Researcher: The target is a Kazal-like domain-containing protein from Sophophora, with this sequence: MHMLLNVLLVSLVLGQVSARCPERCPDTEEVVWARSPFCNAYRNKCYFDKAKCQNPELTITSKFECQKYCATSCGAVYQPTGGIYNGVLKKFSNECEKLAHSCITGETFVDI

The starting minibinder is: GEGQQEYDQYWYYFYYYFYYFLNVDASAEEVEEQFKQEVKNPEMQEMFQEMAERLEEARRQGASREELRRIFHQFMDEMFERFVLA

Modelled complex:
């Protein structure tokens, strides 16, 4: 009798876990390749999850398949952004160029 | 052009200062000293000093890394507006 109620309560609690968009990500390099439709390389799963929150169509794929779809041209918008890779700061004219560089090279940046 | 080179120099100094400010204080002091020696623009000298003072005060008051980032980026936005948008 009351055993059945306890089983239902446990099931309801387990069903309520939901993902949240991460705001901060660790610096570990465990690259995740994903596209929608352009390919991007993300420094780790946390960076991918953050991107997927803003673009739900983003889909994990292999490096080889993803790199067929790296962006080849970016607009001439000048909104500089930077990042750290192996302790070296690099500046890009805009986010598109930063993402294209990461896609082509596999170098993924730590946010500052 | 010459304006782009000047903006790039300031951009790198401010970014490296902040990176070292968060991680290795002695290296941030070296960036600050090099900036004072090599950058002659008095408005940029004042802006850099104001940024450094604001970051130090905030850290002394227990500001989080996120709060420190907000302060840093406010100064980067001001620099962009002065040298790129103006």
């Amino acid at each position: 009798m009351h055993m059945l109620l306890n089983v239902l309560l446990v099931s309801l609690v387990l069903g309520q876990v939901s993902a949240r968009c991460p705001e901060r990500c660790p610096d570990t390099e465990e690259v995740v390749w994903a596209r929608s439709p352009f390919c991007n390389a993300y420094r780790n799963k946390c960076y991918f999850d953050k991107a997927k929150c803003q673009n739900p169509e983003l889909t994990i794929t292999s490096k080889f398949e993803c790199q067929k779809y790296c962006a080849t041209s970016c607009g001439a918008v000048y909104q500089p952004t930077g990042g750290i890779y192996n302790g070296v700061l690099k500046k890009f004219s805009n986010e598109c160029e930063k993402l294209a560089h990461s896609c082509i090279t596999g170098e993924t940046f730590v946010d500052i | 052009g010459e304006g782009q080179q000047e903006y790039d120099q300031y951009w790198y100094y401010f970014y490296y200062y902040f990176y070292y400010f968060l991680n290795v204080d002695a290296s941030a002091e070296e960036v600050e000293e090099q900036f004072k020696q090599e950058v002659k623009n008095p408005e940029m000298q004042e802006m850099f000093q104001e940024m450094a003072e604001r970051l130090e005060e905030a850290r002394r008051q227990g500001a989080s890394r996120e709060e420190l980032r907000r302060i840093f980026h406010q100064f980067m936005d001001e620099m962009f507006e002065r040298f790129v948008l103006a």

Modeller: Every structure and effect here comes from a computed assessment of the interface, not from measurement.

Researcher: What happens with W11V in the binder's helix 1 and R65D in its helix 4?

Modeller: Predicted affinity decreases sharply, so the starting design remains the parent sequence. W11 lies across the target's strand residues T81, G82, L89 and K91, a surface that valine is probably too small to cover. R65D removes a positive charge near the target's R24, but the variant cannot be placed reliably, so neither new residue's contacts are known.

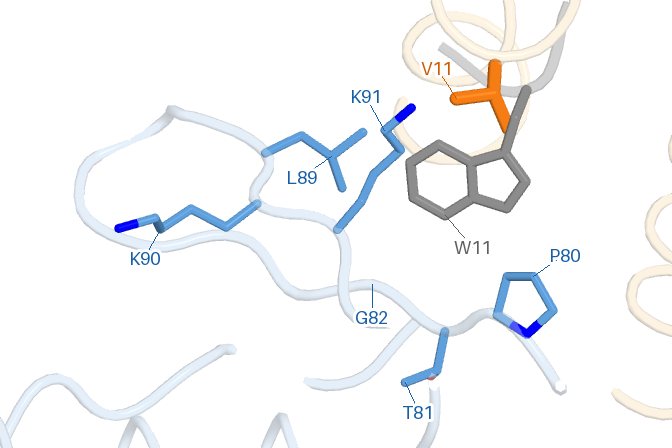
W11V beside target T81, G82, L89 and K91, with the old side chain gray, the new one orange and target residues blue. Throughout, dashed lines are the polar contacts of just the one model drawn; the text follows the consensus of the predictions, so the two can differ.

Researcher: What about R65Y and F80V, both in helix 4?

Modeller: Predicted affinity increases, and this variant becomes the parent sequence. Y65 rests against the target's R24, plausibly replacing repulsion between two arginines with a favorable aromatic contact. The smaller V80 still reaches target Y78 and P80. The binder's Y15 also gains a hydrogen bond to the backbone of target G82, while Y7 leaves target P80. Either mutation could be responsible.

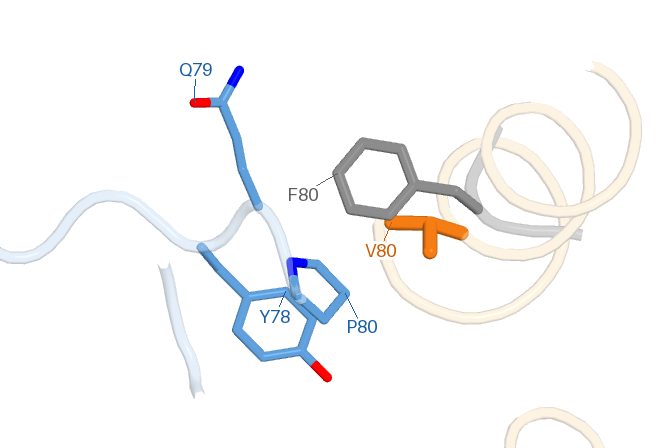
F80V beside target Y78, Q79 and P80.

Researcher: How does Y19F in helix 1 fare with Y65L?

Modeller: There is a large decrease in predicted affinity, and neither is kept. Without its hydroxyl, residue 19 holds target I84 but loses target I112, as does the binder's L22. L65 still meets target R24, though with no aromatic ring, and the binder's R69 now sits near target K50, where the positive charges may repel.

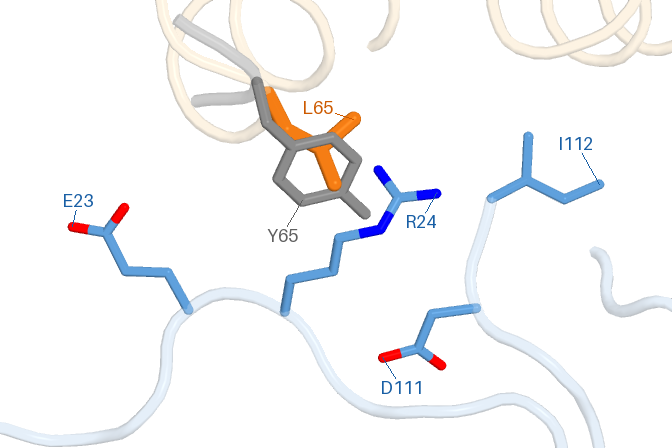
Y65L with target E23, R24, D111 and I112.

Researcher: And W11Y with Y15K, a turn apart on helix 1?

Modeller: Predicted affinity falls steeply, leaving the parent sequence unchanged. In the parent, Y15 touches target G82, I84, L89 and I112, next to the patch under W11. No dependable arrangement emerges for the variant. A smaller ring at 11 and a charge facing mostly nonpolar residues could both contribute.

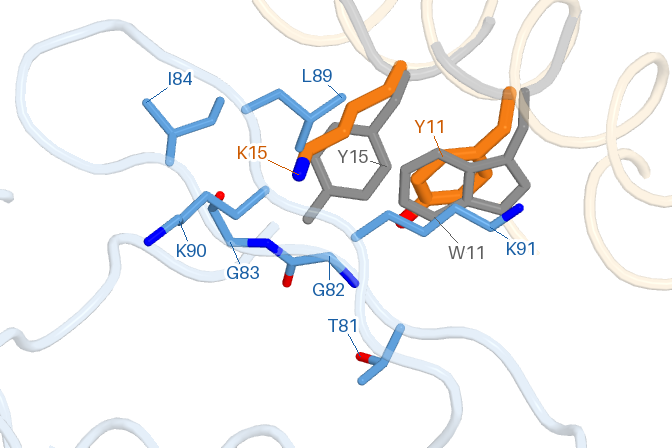
W11Y and Y15K laid onto the earlier design's pose, near target G82, I84, L89 and K91.

Researcher: What do L22R in helix 1 and L85N in helix 4 do?

Modeller: They increase predicted affinity, and both are carried forward. Where L22 leans on target I112, R22 makes a backbone hydrogen bond with target R24, and the binder's F72 now covers target I112. These gains may outweigh bringing two arginines close together. Residue 85 has no lasting target contact in either form, although an indirect contribution cannot be excluded.

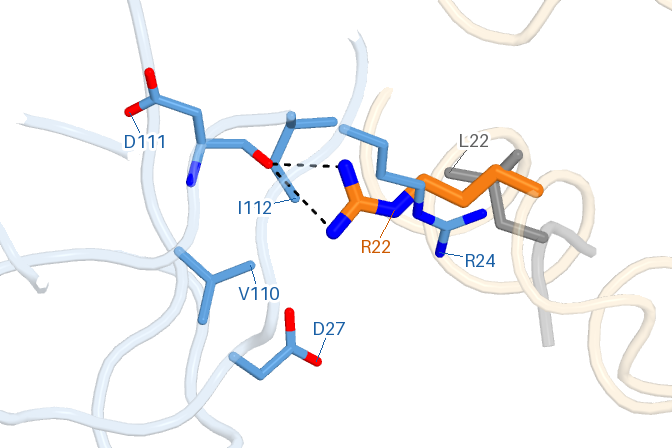
L22R among target R24, D27, D111 and I112.

Researcher: Suppose R22F is combined with R69V in helix 4.

Modeller: Predicted affinity decreases, so the parent sequence stands. F22 keeps the backbone hydrogen bond and lies against target R24 without a like charge. V69, however, only grazes target I112, losing arginine's packing and its hydrogen bond to that backbone. The bond from binder H73 to the same residue goes too, as does the salt bridge from binder E66 to target K50. The losses suggest a looser helix 4.

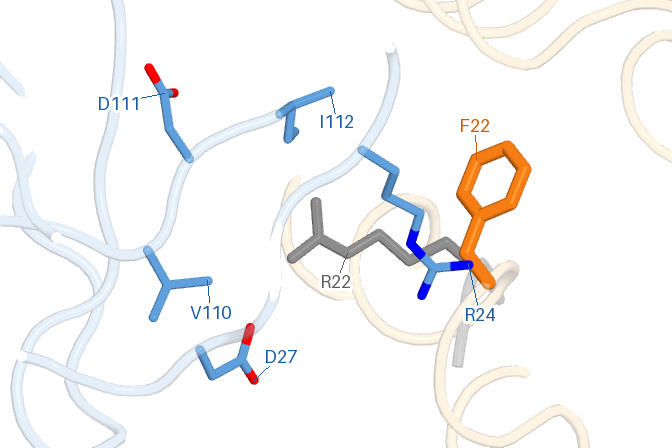
R22F among target R24, D27, D111 and I112.

Researcher: What comes of Y16N in helix 1 with E66R in helix 4?

Modeller: This pair lowers predicted affinity and is dropped. Y16 covers target L89 and hydrogen-bonds to its backbone, whereas the shorter asparagine scarcely reaches it. Reversing the charge at 66 trades a salt bridge with target K50 for one with target E23, and F72 leaves target I112. The new bridge apparently does not repay these losses.

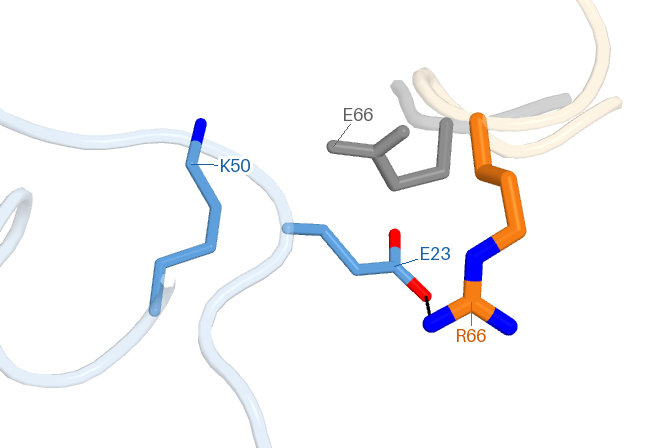
E66R with target E23 and K50.

Researcher: What if R22L and Y65R restore two starting residues?

Modeller: Predicted affinity decreases greatly, so R22 and Y65 stay. L22 lacks the backbone hydrogen bond to target R24 and hardly meets target I112. R65 still touches target R24 but brings back the like charge. The binder's N23 also loses its hydrogen bond there, so several interactions around one target arginine seem to suffer together.

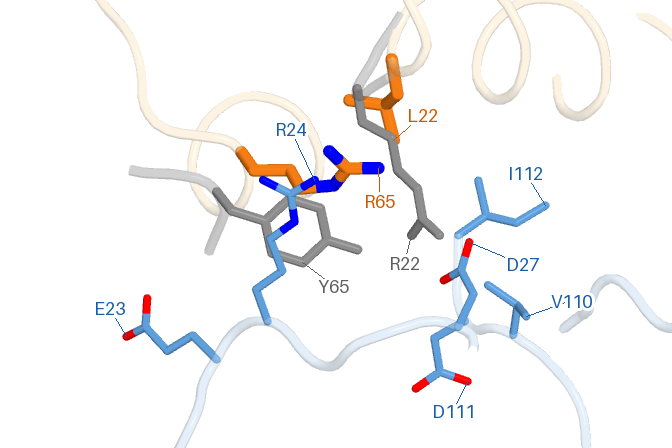
R22L and Y65R near target E23, R24 and I112.

Researcher: And Y65R with V80F, another return to starting residues?

Modeller: A large drop in predicted affinity follows, and neither is retained. In the parent sequence, Y65 sits against target R24 and V80 against target P80. The variant has no trustworthy placement to compare. The result agrees with the earlier gain from the opposite mutations, but still does not separate them.

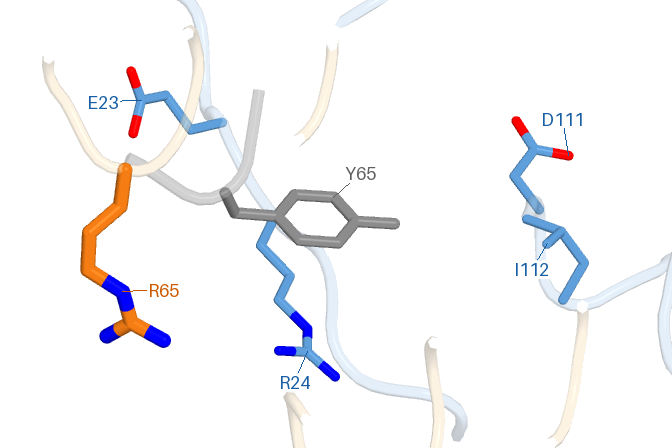
Y65R laid onto the earlier design's pose, near target E23, R24, D111 and I112.

Researcher: How about Y12F in helix 1 with Y65Q?

Modeller: Predicted affinity decreases sharply, and the parent sequence is kept. The two tyrosines contact target L89 and R24 respectively, but neither replacement holds a consistent contact. The binder shifts, and W11 loses target P80 and T81. Glutamine may be a poor substitute for the ring at 65, though the shift makes the cause hard to locate.

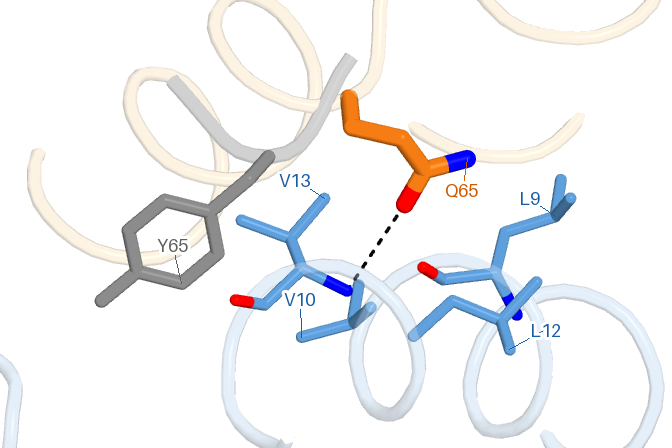
Y65Q, with the old binder laid onto the new pose, near target L9, V10, L12 and V13.

Researcher: What is the effect of R22H with F72M in helix 4?

Modeller: Predicted affinity is much lower, so both are discarded. H22 only brushes target R24, without the backbone hydrogen bond, and flexible M72 makes little of phenylalanine's contact with target I112. The binder's F18 loses that isoleucine too, and Y15 leaves target G82. Added packing between binder Q4 and target Y78 appears insufficient to compensate.

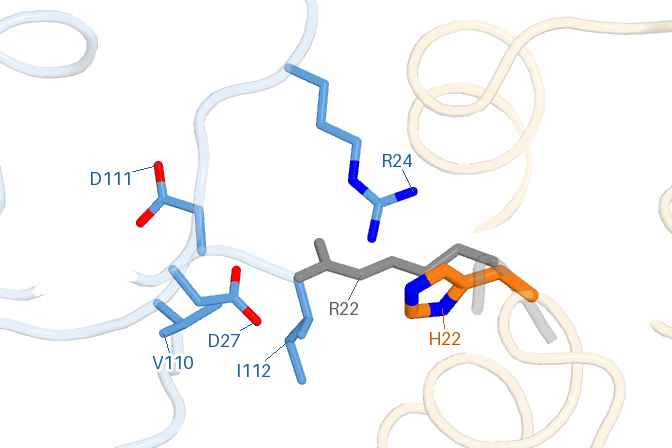
R22H among target R24, D27, D111 and I112.

Researcher: And E66K with F72V?

Modeller: These also decrease predicted affinity by a wide margin and are not adopted. K66 gives up glutamate's salt bridge to target K50 and hardly reaches target E23, despite their opposite charges. Valine seems too short to replace F72 against target I112. Farther away, R22 loses its backbone hydrogen bond to target R24, and W11 loses target T81.

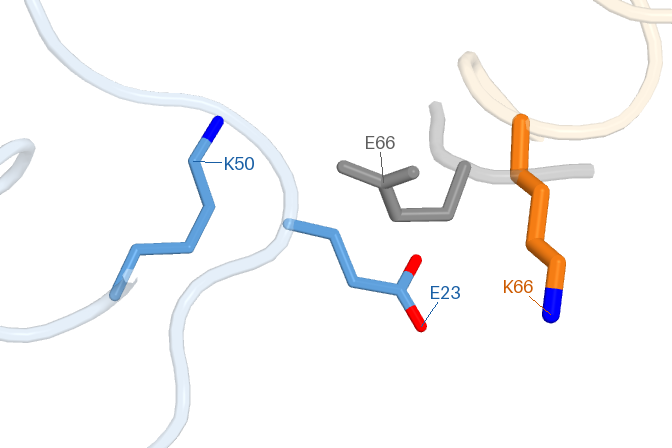
E66K with target E23 and K50.

Researcher: What happens when Y12V accompanies S64R, in a binder loop?

Modeller: Predicted affinity is about the same, and the parent sequence stays. Valine keeps the contact with target L89, suggesting that position 12 can manage without a ring. R64 forms a salt bridge with target E23, which serine only skims, but W11 loses target P80 and T81. The gains and losses may cancel.

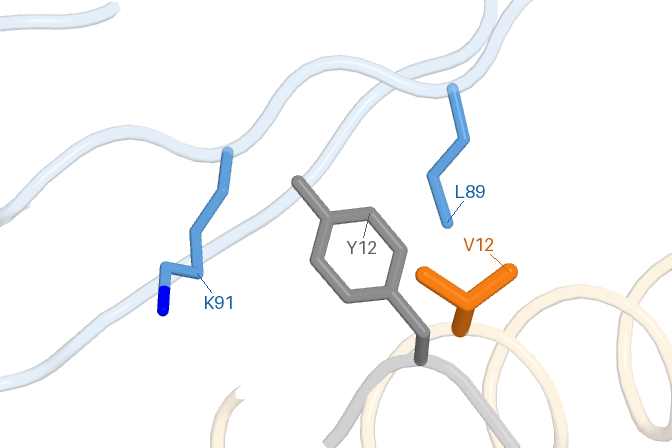
Y12V beside target L89 and K91.

Researcher: What about Y7F and Y15Q, both in helix 1?

Modeller: An increase in predicted affinity makes this variant the parent sequence. F7 keeps tyrosine's contact with target Y78 and adds target P80, a pair of rings that may suit a less polar side chain. Binder F83 replaces V84 against target Y78. Q15 retains target L89 but gives up target G82 and I112, so the contacts only partly explain the gain, and neither mutation can take sole credit.

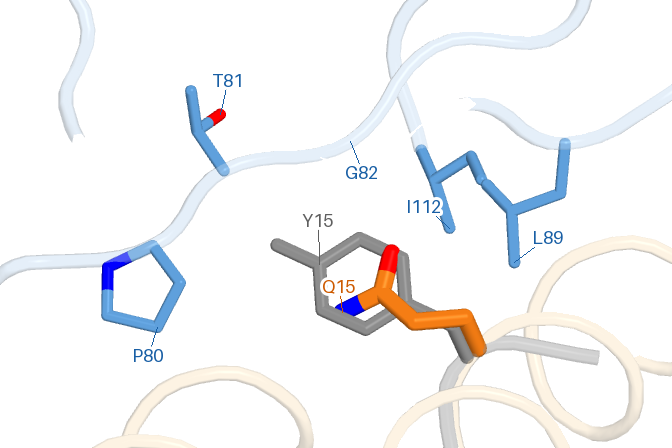
Y15Q near target G82, L89 and I112.

Researcher: How do Q15K and F18W, also in helix 1, fare?

Modeller: Predicted affinity decreases steeply, and neither is carried forward. In the parent sequence, Q15 lies on target L89 and F18 on target I112, while the variant's position is uncertain. Both variants with lysine at 15 fare badly, hinting that this site accepts a neutral polar group more readily than a positive charge. The bulkier W18 could also interfere.

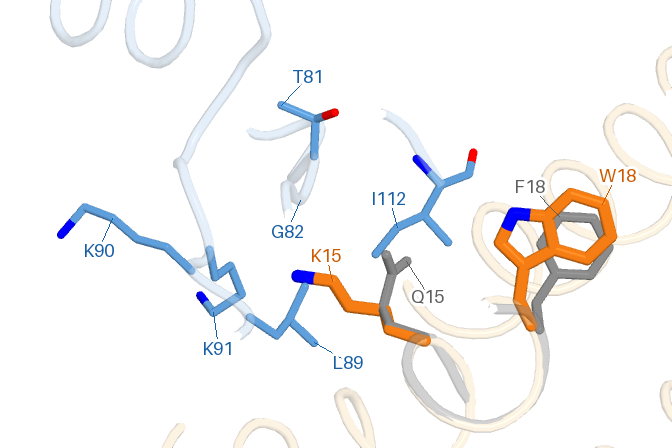
Q15K and F18W laid onto the earlier design's pose, near target G82, L89, K91 and I112.

Researcher: What does W11D do alongside Y16W?

Modeller: The pair greatly reduces predicted affinity, so the parent sequence holds. No reliable complex is modelled. Aspartate removes the broad ring that spans target P80, T81, G82, L89 and K91, while tryptophan at 16 lacks the hydroxyl that probably bonds to the backbone of target L89. Either loss could matter.

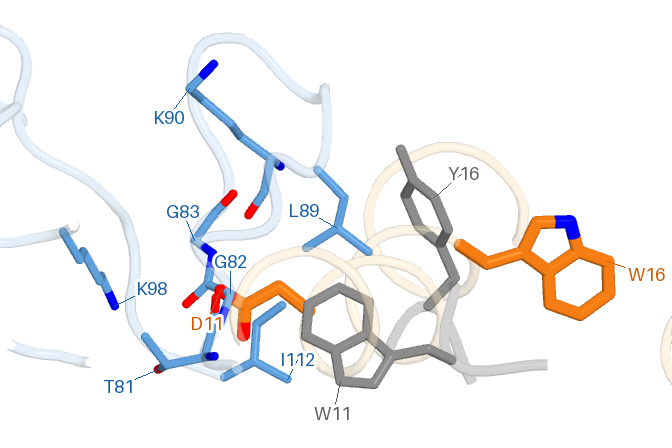
W11D and Y16W laid onto the earlier design's pose, near target T81, G82, L89 and K90.

Researcher: And W11E with V84W in helix 4?

Modeller: Again predicted affinity decreases sharply, and both are dropped. V84 has only a glancing contact with target Y78, and the variant is too uncertainly placed to show whether tryptophan fits there. Glutamate at 11 might in principle pair with target K91, but it presumably cannot replace the flat surface of W11.

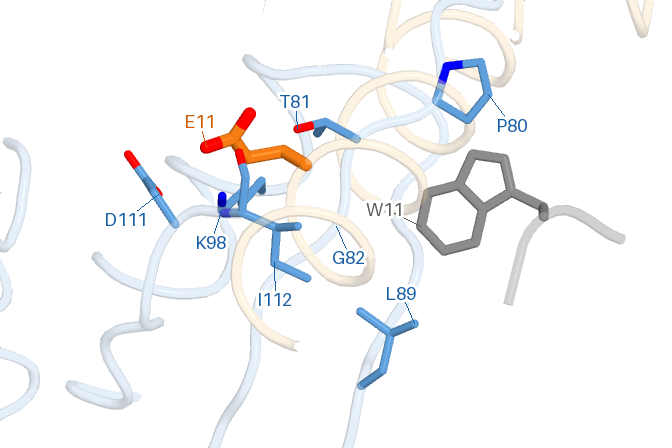
W11E laid onto the earlier design's pose, near target P80, T81, G82 and L89.

Researcher: What about Y12F with R22S?

Modeller: Predicted affinity is essentially unchanged, and the parent sequence is retained. F12 still rests on target L89, so the earlier loss with Y12F more likely reflects its partner, Y65Q. S22 keeps the backbone hydrogen bond to target R24, adds another bond to it and removes the like charge, but loses arginine's bond to the backbone of target D111. That looks like an even trade.

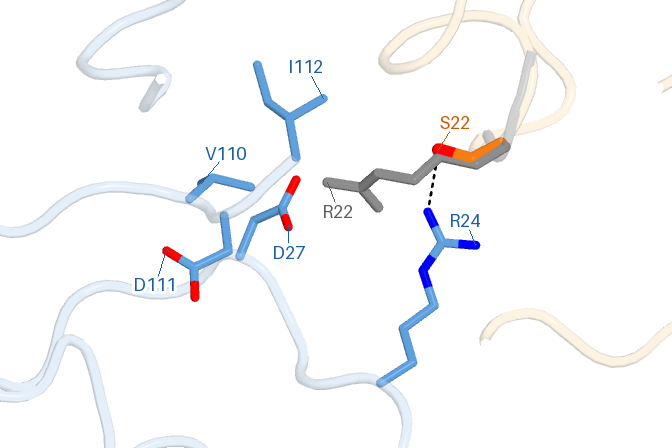
R22S among target R24, D27, D111 and I112.

Researcher: Which design is best overall?

Modeller: The one carrying Y7F, Y15Q, L22R, R65Y, F80V and L85N, which has a confidently modelled interface and far higher predicted affinity than the start. Its sequence is: GEGQQEFDQYWYYFQYYFYYFRNVDASAEEVEEQFKQEVKNPEMQEMFQEMAERLEEARRQGASYEELRRIFHQFMDEMVERFVNA

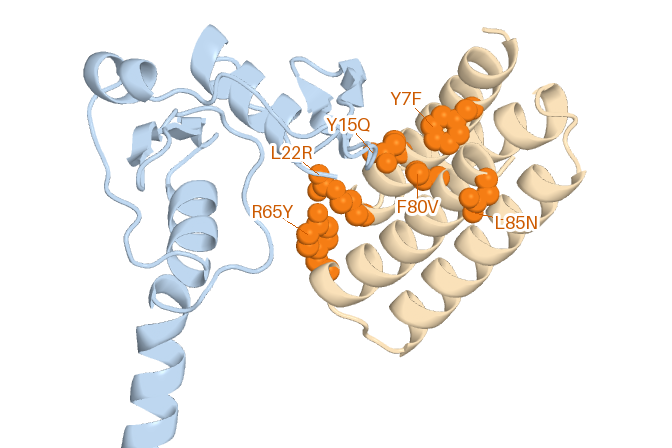
The whole final complex, with the target pale blue, the binder pale orange and side chains that differ from the start as orange spheres.

Researcher: What does this target want from a binder?

Modeller: The predictions favor a largely aromatic helix 1 against the target's strands. W11 covers the patch around target G82 and L89, Y16 bonds to the backbone of target L89, Y19 meets target I84, and D8 pairs with target K91. Nonpolar F7, V80 and F83 suit target Y78 and P80. Target I112 is held by the rings of F18 and F72, with R69 and H73 bonding to its backbone. Around target R24, the favored combination is tyrosine at 65 and a residue at 22 that preserves the backbone hydrogen bond, such as arginine or serine. Position 12 is more forgiving, accepting valine or phenylalanine against target L89.

Because the mutations come in pairs, individual preferences remain inferences. With that caution, the predictions disfavor replacing W11 or Y65, putting lysine at 15 or a positive charge at 66, and giving up Y16, R69 or the ring at 72.